# Antibody Fv design against a ModE-family regulator

This site on a putative ModE-family transcriptional regulator from Pseudomonadota poses a mixed chemical problem. Its largely helical surface sets arginines among aromatic rings, glutamates and exposed backbone, and a binder that covers charged groups must make up for the water it displaces.

Target sequence: MMNDPRISLRLHFESGLTFGRGKADLLQAIDEEGSISAAGRRMGMSYRRAWSLVEEMNLHFATPLVDSSRGGAKGGGAQLTERGRQALSDYRALEALLRDQGAGLLARLRGSQRSASS

Starting Fv: VH: EVQLQQSGPELVKPGASVKISCKTSGYTSTSYFMYWVKQSLGKSLEWIGGNSPYKDRATYKQFFKGKATLTVDKSSSTAYMELRSLTSEDSAVYYCARDDHDDDTVDYFWGQGTSVTVSS VL: DIVMTQSQKFMSTSVGDRVSVTCKSSQNVDFAVAWYQQKPGQSPKALIYSADKRLSGVPDHFTGSGSGTDFTLTISNVQSADLAEYFCQQELEMIDTFGGGTKLEIK

Folding the sequences together gives this model.
């Protein structure tokens, strides 16, 4: 029995910013871990990469999504701003909408896949 | 495809300065970090410093503070490194490099290198 | 600064062999290590990031492993095209450092 296709949702803003599951997962990890360094570690990315993704998001939104304090030697404490929580929530809601409202379409697409054993 | 094109070779006298350019072309991620690396003949790679396109200030390895000045053209995809007060120990190949990342991809790009020869 | 040490400067091998290039960091860098290949006269090329993740287009006979302070790049079934120098790099902090390099020679 085949599962439904996995959906990869990525938003492309006119500013050039892309915002997809990776950035959403990073925001969630920052919220749960309380630091960019720990969030990056959880996601398998270096502090430099996690920091770059945060800085990109903070630059492209009207107000920052992540508020970083001047923390310790391996990266500071960080938390989502109200805008950051809203952006994460909106992205997750879009993912859920696609999954829930698209379930019939996903099932039909899955059902028309070529069988590996046929 | 992303390409980093560096300015050509430099032959200069001790005490002079040089400014090396690094232009990025092709479609690129908006999440990236630019940095510069020195490689003396037969030696390892030395990280000099890096620029974020989102901040005005570069980060430098301590040894290169005062030697190198890194800037980025805010309106283009061109980074610059100026090396000052050149000595024979500054003779090397200098690379610009860029690590691009997005939600589910990571790519590393390197320029072709710029040879700097300091000769009396 | 975090020091990355590659204790072997030269390694000699034959096509088809398995070789391991090692790298040790002076402090815990978790998994934040990249491996680079530099062929003579060329720019470095990244092979591995985050200790064990291959970049797109990198052959699967290159394998990264390790965490903490000890890291290994393994080249299984060595090819003549693998003649190069290999560098590790820590990527944990904003300021990077590279290992001293290991030159792989093919007999």
């Amino acid at each position: 029995m085949m599962n439904d296709p996995r959906i990869s949702l990525r938003l492309h803003f006119e500013s050039g910013l892309t915002f997809g599951r990776g950035k959403a997962d990073l925001l969630q990890a920052i919220d749960e871990e309380g630091s960019i360094s720990a969030a990056g570690r959880r996601m398998g990315m270096s502090y430099r990469r996690a920091w770059s993704l945060v800085e990109e998001m903070n630059l492209h939104f009207a107000t920052p999504l992540v508020d970083s304090s001047r923390g310790g030697a391996k990266g500071g404490g960080a938390q989502l701003t109200e805008r950051g929580r809203q952006a994460l929530s909106d992205y997750r809601a879009l993912e859920a909408l696609l999954r829930d409202q698209g379930a019939g379409l996903l099932a039909r697409l899955r059902g028309s896949q070529r069988s590996a054993s046929s | 495809e992303v390409q980093l094109q560096q300015s050509g070779p430099e032959l200069v006298k001790p005490g002079a300065s040089v400014k090396i350019s690094c232009k990025t072309s092709g479609y690129t991620s908006t999440s990236y970090f630019m940095y510069w690396v020195k490689q003396s003949l037969g030696k390892s790679l030395e990280w000099i410093g890096g620029n974020s396109p989102y901040k005005d200030r570069a980060t430098y390895k301590q040894f290169f503070k005062g030697k190198a000045t890194l800037t980025v053209d805010k309106s283009s995809s061109t980074a610059y490194m100026e090396l000052r007060s050149l000595t024979s120990e500054d003779s090397a190949v200098y690379y610009c490099a860029r690590d691009d990342h997005d939600d589910d991809t990571v790519d590393y790009f390197w320029g072709q290198g710029t040879s700097v020869t300091v000769s009396s | 600064d975090i020091v990355m040490t590659q204790s072997q400067k030269f390694m000699s091998t034959s096509v088809g062999d398995r070789v391991s290039v090692t790298c040790k960091s002076s402090q815990n860098v978790d998994f934040a290590v990249a491996w680079y290949q530099q062929k003579p006269g060329q720019s470095p090329k990244a092979l591995i990031y985050s200790a064990d993740k291959r970049l797109s287009g990198v052959p699967d006979h290159f394998t990264g492993s390790g965490s903490g302070t000890d890291f290994t790049l393994t080249i299984s079934n060595v090819q003549s095209a693998d003649l190069a120098e290999y560098f590790c790099q820590q990527e944990l902090e904003m300021i990077d450092t590279f290992g001293g390099g290991t030159k792989l020679e093919i007999k």

All structures and changes in binding described here are predicted, not measured. Binder residues carry H: for the heavy chain or L: for the light chain, and target residues have no prefix. Numbering is sequential along each chain. Each variant is built on the incumbent, the best design so far, and compared with it.

## The basic patches and their rim

H:S31R/H:D103Y within the binding region is predicted to strongly disfavor binding. In the starting design, H:S31 rests against E56, while H:D103 forms salt bridges with R10 and K23 and hydrogen-bonds to the G20 and K23 backbone. The variant cannot be placed confidently. Losing the carboxylate is a plausible cause, though the arginine may contribute.

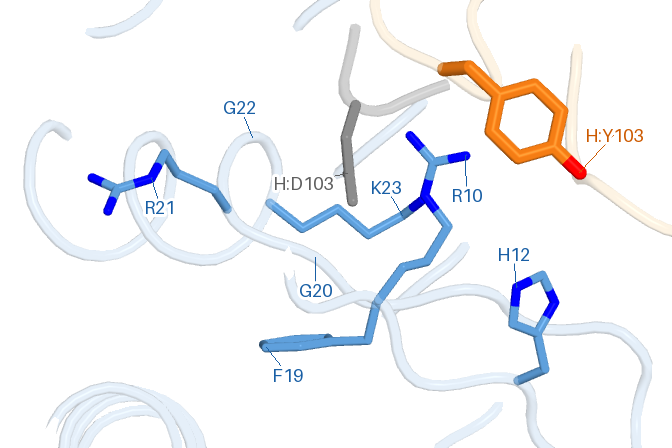
H:D103Y is overlaid on the incumbent's pose near R10, G20 and K23, with the old side chain gray, the new one orange and target residues blue. Throughout, dashed lines are the polar contacts of just the one model drawn; a bond that most other predictions lack is treated as absent in the text.

When it comes to L:F31Y/L:S50I, predicted binding gets worse. L:F31 lies against R41, G44 and M45, and L:S50 hydrogen-bonds to the G44 backbone. Isoleucine's side chain cannot make that bond, but without a reliable pose the cause stays uncertain.

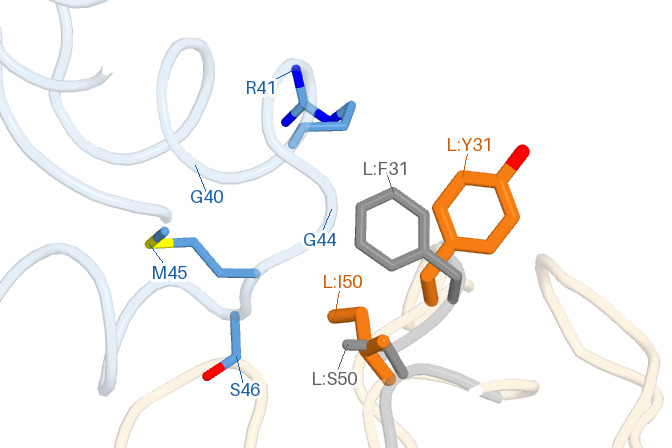
L:F31Y/L:S50I is overlaid on the incumbent's pose beside R41, G44 and M45.

H:F33S/H:D99Q against the incumbent gives a large predicted advantage to the incumbent. Both original residues engage R48, H:F33 through its ring and H:D99 through a salt bridge. No dependable pose emerges, and removing cover and countercharge together probably leaves that arginine poorly accommodated.

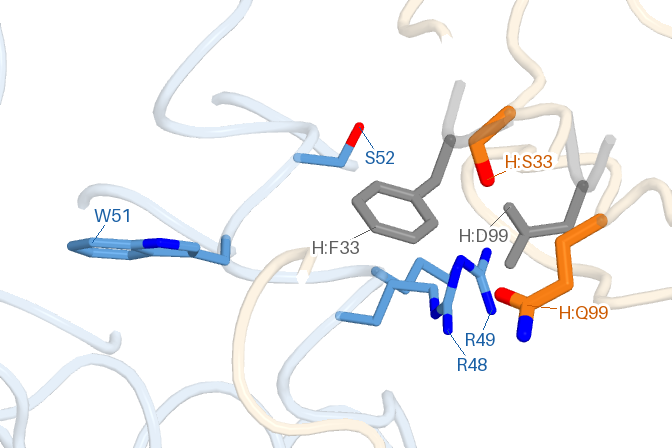
H:F33S/H:D99Q is shown with R48, R49, W51 and S52.

By the model's reckoning, H:D99G/H:V106M is a weaker binder than the incumbent. Glycine removes the acid facing R48, and methionine lengthens the nonpolar side chain against R49. The geometry is uncertain, but the loss of H:D99 is again a suspect. The starting design remains the incumbent.

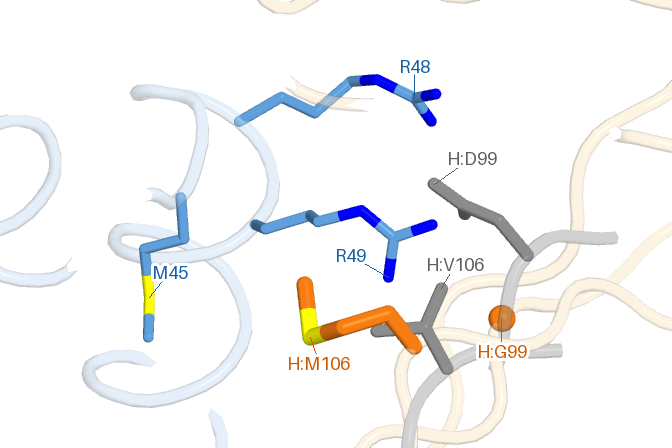
H:D99G/H:V106M is shown with M45, R48 and R49.

## The helix from Y47 to E56 and its flanks

The thing to know about H:H101Y/L:L92K is that it greatly strengthens the predicted interaction. H:H101 contacts R49 and L53 and bonds to the R49 backbone, whereas the tyrosine lies along R48, R49 and S52 and hydrogen-bonds to R48. L:L92 only grazes the target, while L:K92 makes backbone-to-backbone hydrogen bonds with Y47 and R48, suggesting a change in how the loop sits.

H:S31 also gains a bond to the S52 backbone, although some outlying contacts go, including the salt bridge from L:D30 to R41. A closer fit around R48 may explain the gain, but neither edit is isolated. Both carry forward.

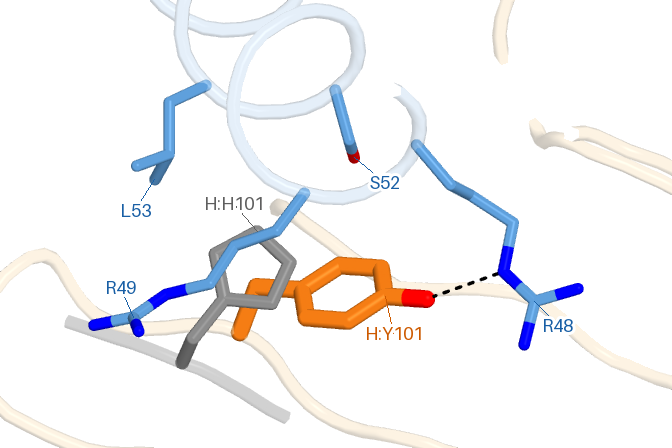
H:H101Y is shown with R48, R49, S52 and L53.

Introduced into the binder, H:Y32S/H:K55R compromises predicted affinity. H:32 only brushes S52 with either side chain. H:K55 rests on W51, but the arginine moves to E55, and H:Y54 loses its own contact there. Uncovering the indole may cost more than approaching the acid returns.

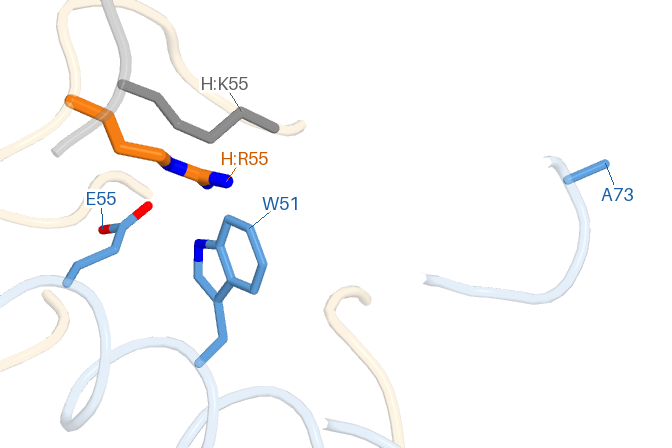
H:K55R is shown with W51, E55 and A73.

H:D103E/L:M94W is predicted to favor binding. The longer acid keeps the R10 salt bridge, adds one to K23 that the incumbent lacks, and shifts its backbone bonding from G22 and K23 to G20. L:W94 meets R48 and W51 as methionine does, but offers a broad ring suited to flat guanidinium and indole groups. Nearby, H:S31 gains a hydrogen bond to E56. Extra reach and extra surface could each help, and this variant becomes the incumbent.

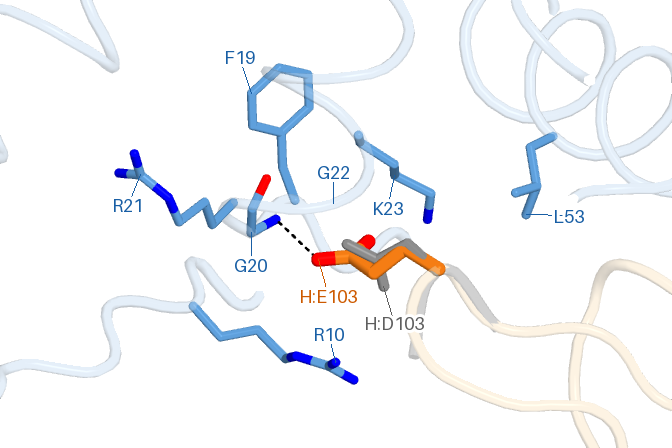
H:D103E is shown with R10, G20, G22 and K23.

With H:Y101E/L:D30Y, modelled binding gets much worse. H:E101 forms a salt bridge with R49 but gives up the tyrosine's contacts with R48 and S52, and H:S31 loses its hydrogen bonds. L:30 touches R41 either way. Even beside arginines, a charge at H:101 seems a poor substitute for a ring.

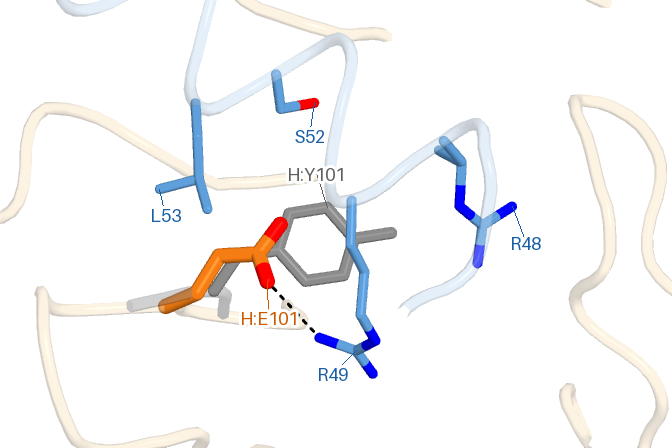
H:Y101E is shown with R48, R49, S52 and L53.

Comparing H:S31G/L:S50L with the incumbent, the computed advantage goes to the incumbent. Glycine loses serine's bonds to E56 and the S52 backbone. The leucine reaches M45 and S46, yet H:E103 loses its salt bridge to K23 and L:K92 its backbone bond to Y47. The added bulk may unsettle the pose, or glycine may leave too little against the helix.

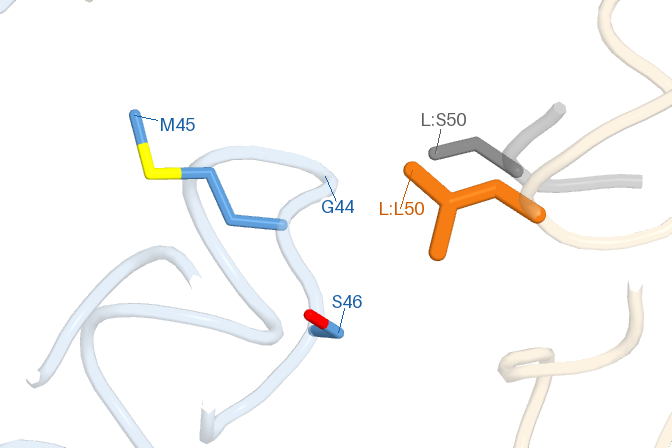
L:S50L is shown with G44, M45 and S46.

The model rates L:F31A/L:Y49S about as good a binder as the incumbent. Alanine abandons the ring's contacts with R41 and G44, and the framework residue L:49 loses a marginal touch on R49. This edge appears to contribute little. Neither edit is kept.

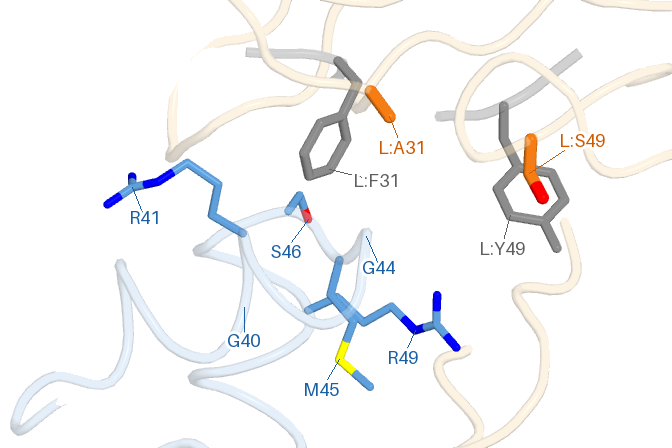
L:F31A/L:Y49S is shown with R41, G44, M45 and R49.

The point about H:S31A/H:V106E is that it strengthens the modelled interaction. Alanine trades serine's hydrogen bonds for close contact with S52 and E56. H:E106 still lies against R49, as valine does, and adds a salt bridge to it, while H:E103 loses its bridge to K23. Pairing R49 with an acid is an attractive explanation, though the methyl's fit may matter too. Both edits join the incumbent.

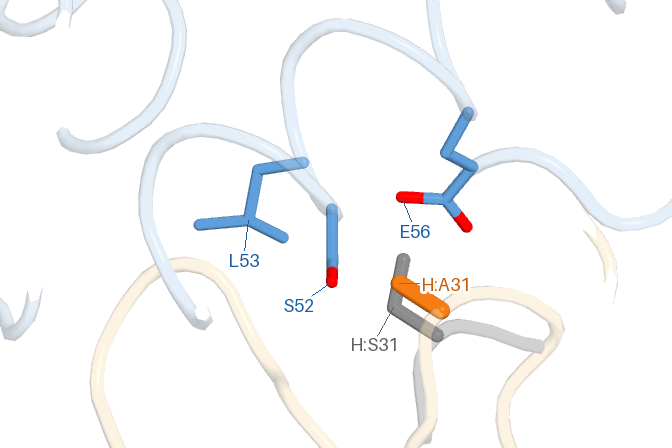
H:S31A is shown with S52, L53 and E56.

Once introduced, H:A31Y/H:E106S leaves predicted affinity severely compromised. Despite its size, the tyrosine only skims S52 and loses E56, suggesting that it cannot settle where alanine does. Serine hydrogen-bonds to R49 but supplies neither the charge nor the packing of glutamate.

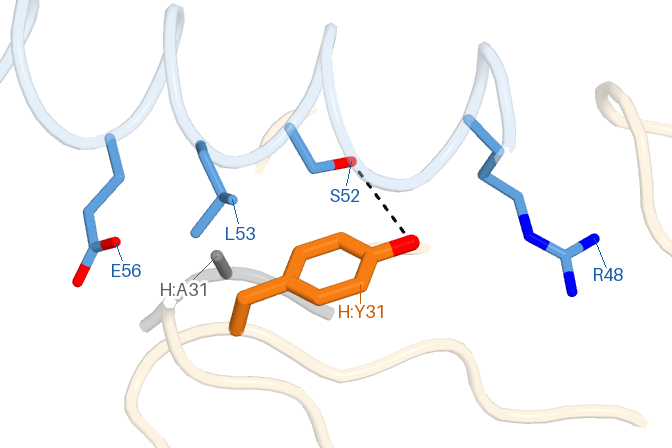
H:A31Y is shown with R48, S52, L53 and E56.

## Around R48, R10 and E56

H:Y32A/H:F33A is expected to strongly disfavor binding. H:Y32 scarcely reaches S52, whereas H:F33 covers R48, and the variant has no trustworthy pose. Both variants lacking H:F33 fare very badly, which implicates that ring, although H:Y32 could also support the loop.

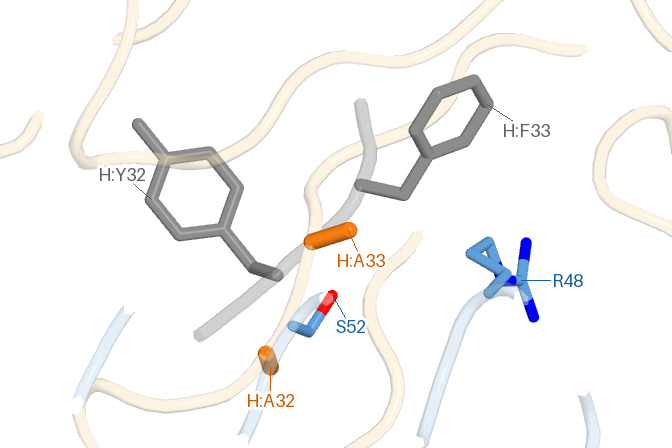
H:Y32A/H:F33A is shown with R48 and S52.

As for H:D104H/L:D96E, computed binding gets much worse. Histidine loses the salt bridge to R10 and instead bonds to R49 through its own backbone, while H:E103 stops packing against R10. L:E96 preserves the salt bridge to R48. The weakened hold on R10 looks the likelier cause, but crowding by the longer light-chain acid cannot be excluded.

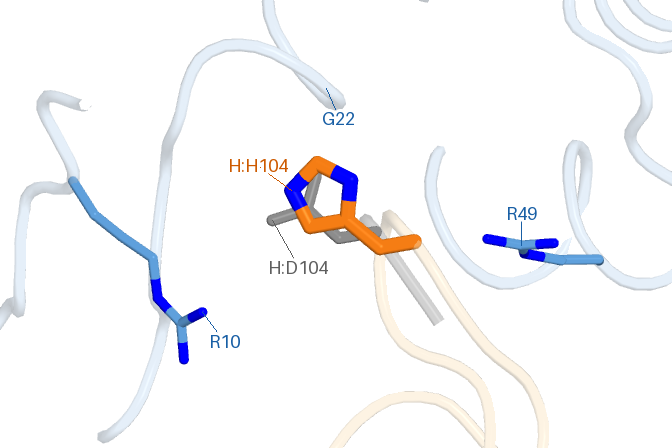
H:D104H is shown with R10, G22 and R49.

H:T30L/H:Y101F versus the incumbent is roughly a tie in predicted binding. Leucine gives up threonine's hydrogen bond to E56 and spreads across G16, E56 and H60. Phenylalanine loses the bond to R48 but still lies along R48, R49 and S52. The ring seems to matter more than its hydroxyl, unless the edits offset each other. The incumbent stays.

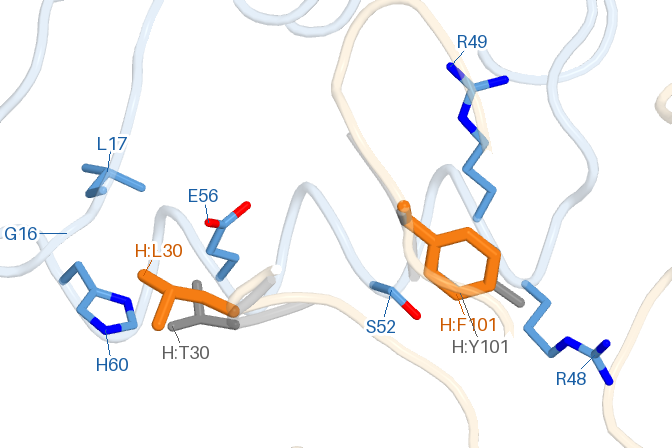
H:T30L/H:Y101F is shown with G16, R48, R49, S52, E56 and H60.

By the model's estimate, H:S29I/L:W94E is a far weaker binder than the incumbent. H:S29 has no steady target contact, while L:W94 nestles against Y47, R48 and W51. The variant's placement is unresolved. Glutamate probably suits this partly aromatic patch poorly, though isoleucine could also disturb the heavy-chain loop.

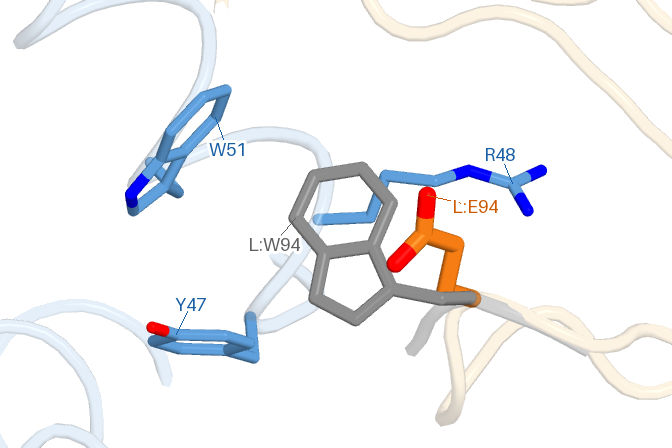
L:W94E is overlaid on the incumbent's pose beside Y47, R48 and W51.

## The whole interface

The best design is H:S31A/H:H101Y/H:D103E/H:V106E/L:L92K/L:M94W. It is predicted to bind far better than the start, and its interface is modelled with confidence.

Final Fv: VH: EVQLQQSGPELVKPGASVKISCKTSGYTSTAYFMYWVKQSLGKSLEWIGGNSPYKDRATYKQFFKGKATLTVDKSSSTAYMELRSLTSEDSAVYYCARDDYDEDTEDYFWGQGTSVTVSS VL: DIVMTQSQKFMSTSVGDRVSVTCKSSQNVDFAVAWYQQKPGQSPKALIYSADKRLSGVPDHFTGSGSGTDFTLTISNVQSADLAEYFCQQEKEWIDTFGGGTKLEIK

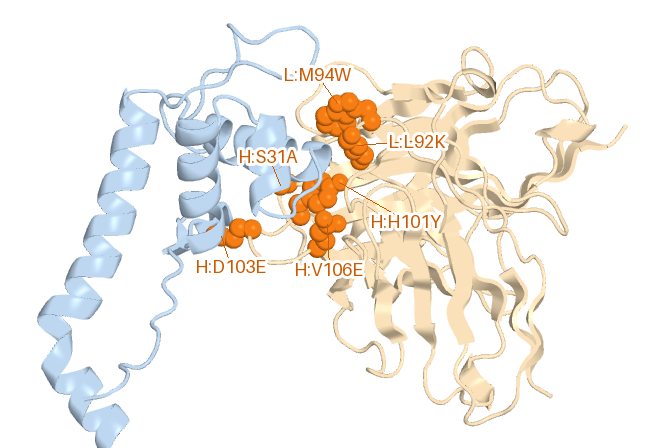
The final complex is shown with the target pale blue, the binder pale orange and side chains that differ from the start as orange spheres.

The predictions favor a binder that gives the target's arginines both countercharge and cover, although every edit comes paired, so preferences at single positions are inferences. R48 is the center, with acids at H:99, L:91 and L:96, aromatic rings at H:33, H:101 and L:94, and backbone bonds from L:92 and L:93. R49 appears to prefer glutamate at H:106. R10 is met by the acidic run from H:102 to H:104, where glutamate at H:103 also bonds to the backbone of G20, G22 and K23. Against S52 and E56, the favored residue at H:31 is a small alanine, and lysine at H:55 keeps W51 covered.

The predictions argue against removing the acids facing R10, R48 or R49, exchanging the central rings for small or acidic residues, and placing glycine or a bulky side chain at H:31. They leave the most apparent freedom at L:31, L:49, H:30 and the hydroxyl of H:Y101.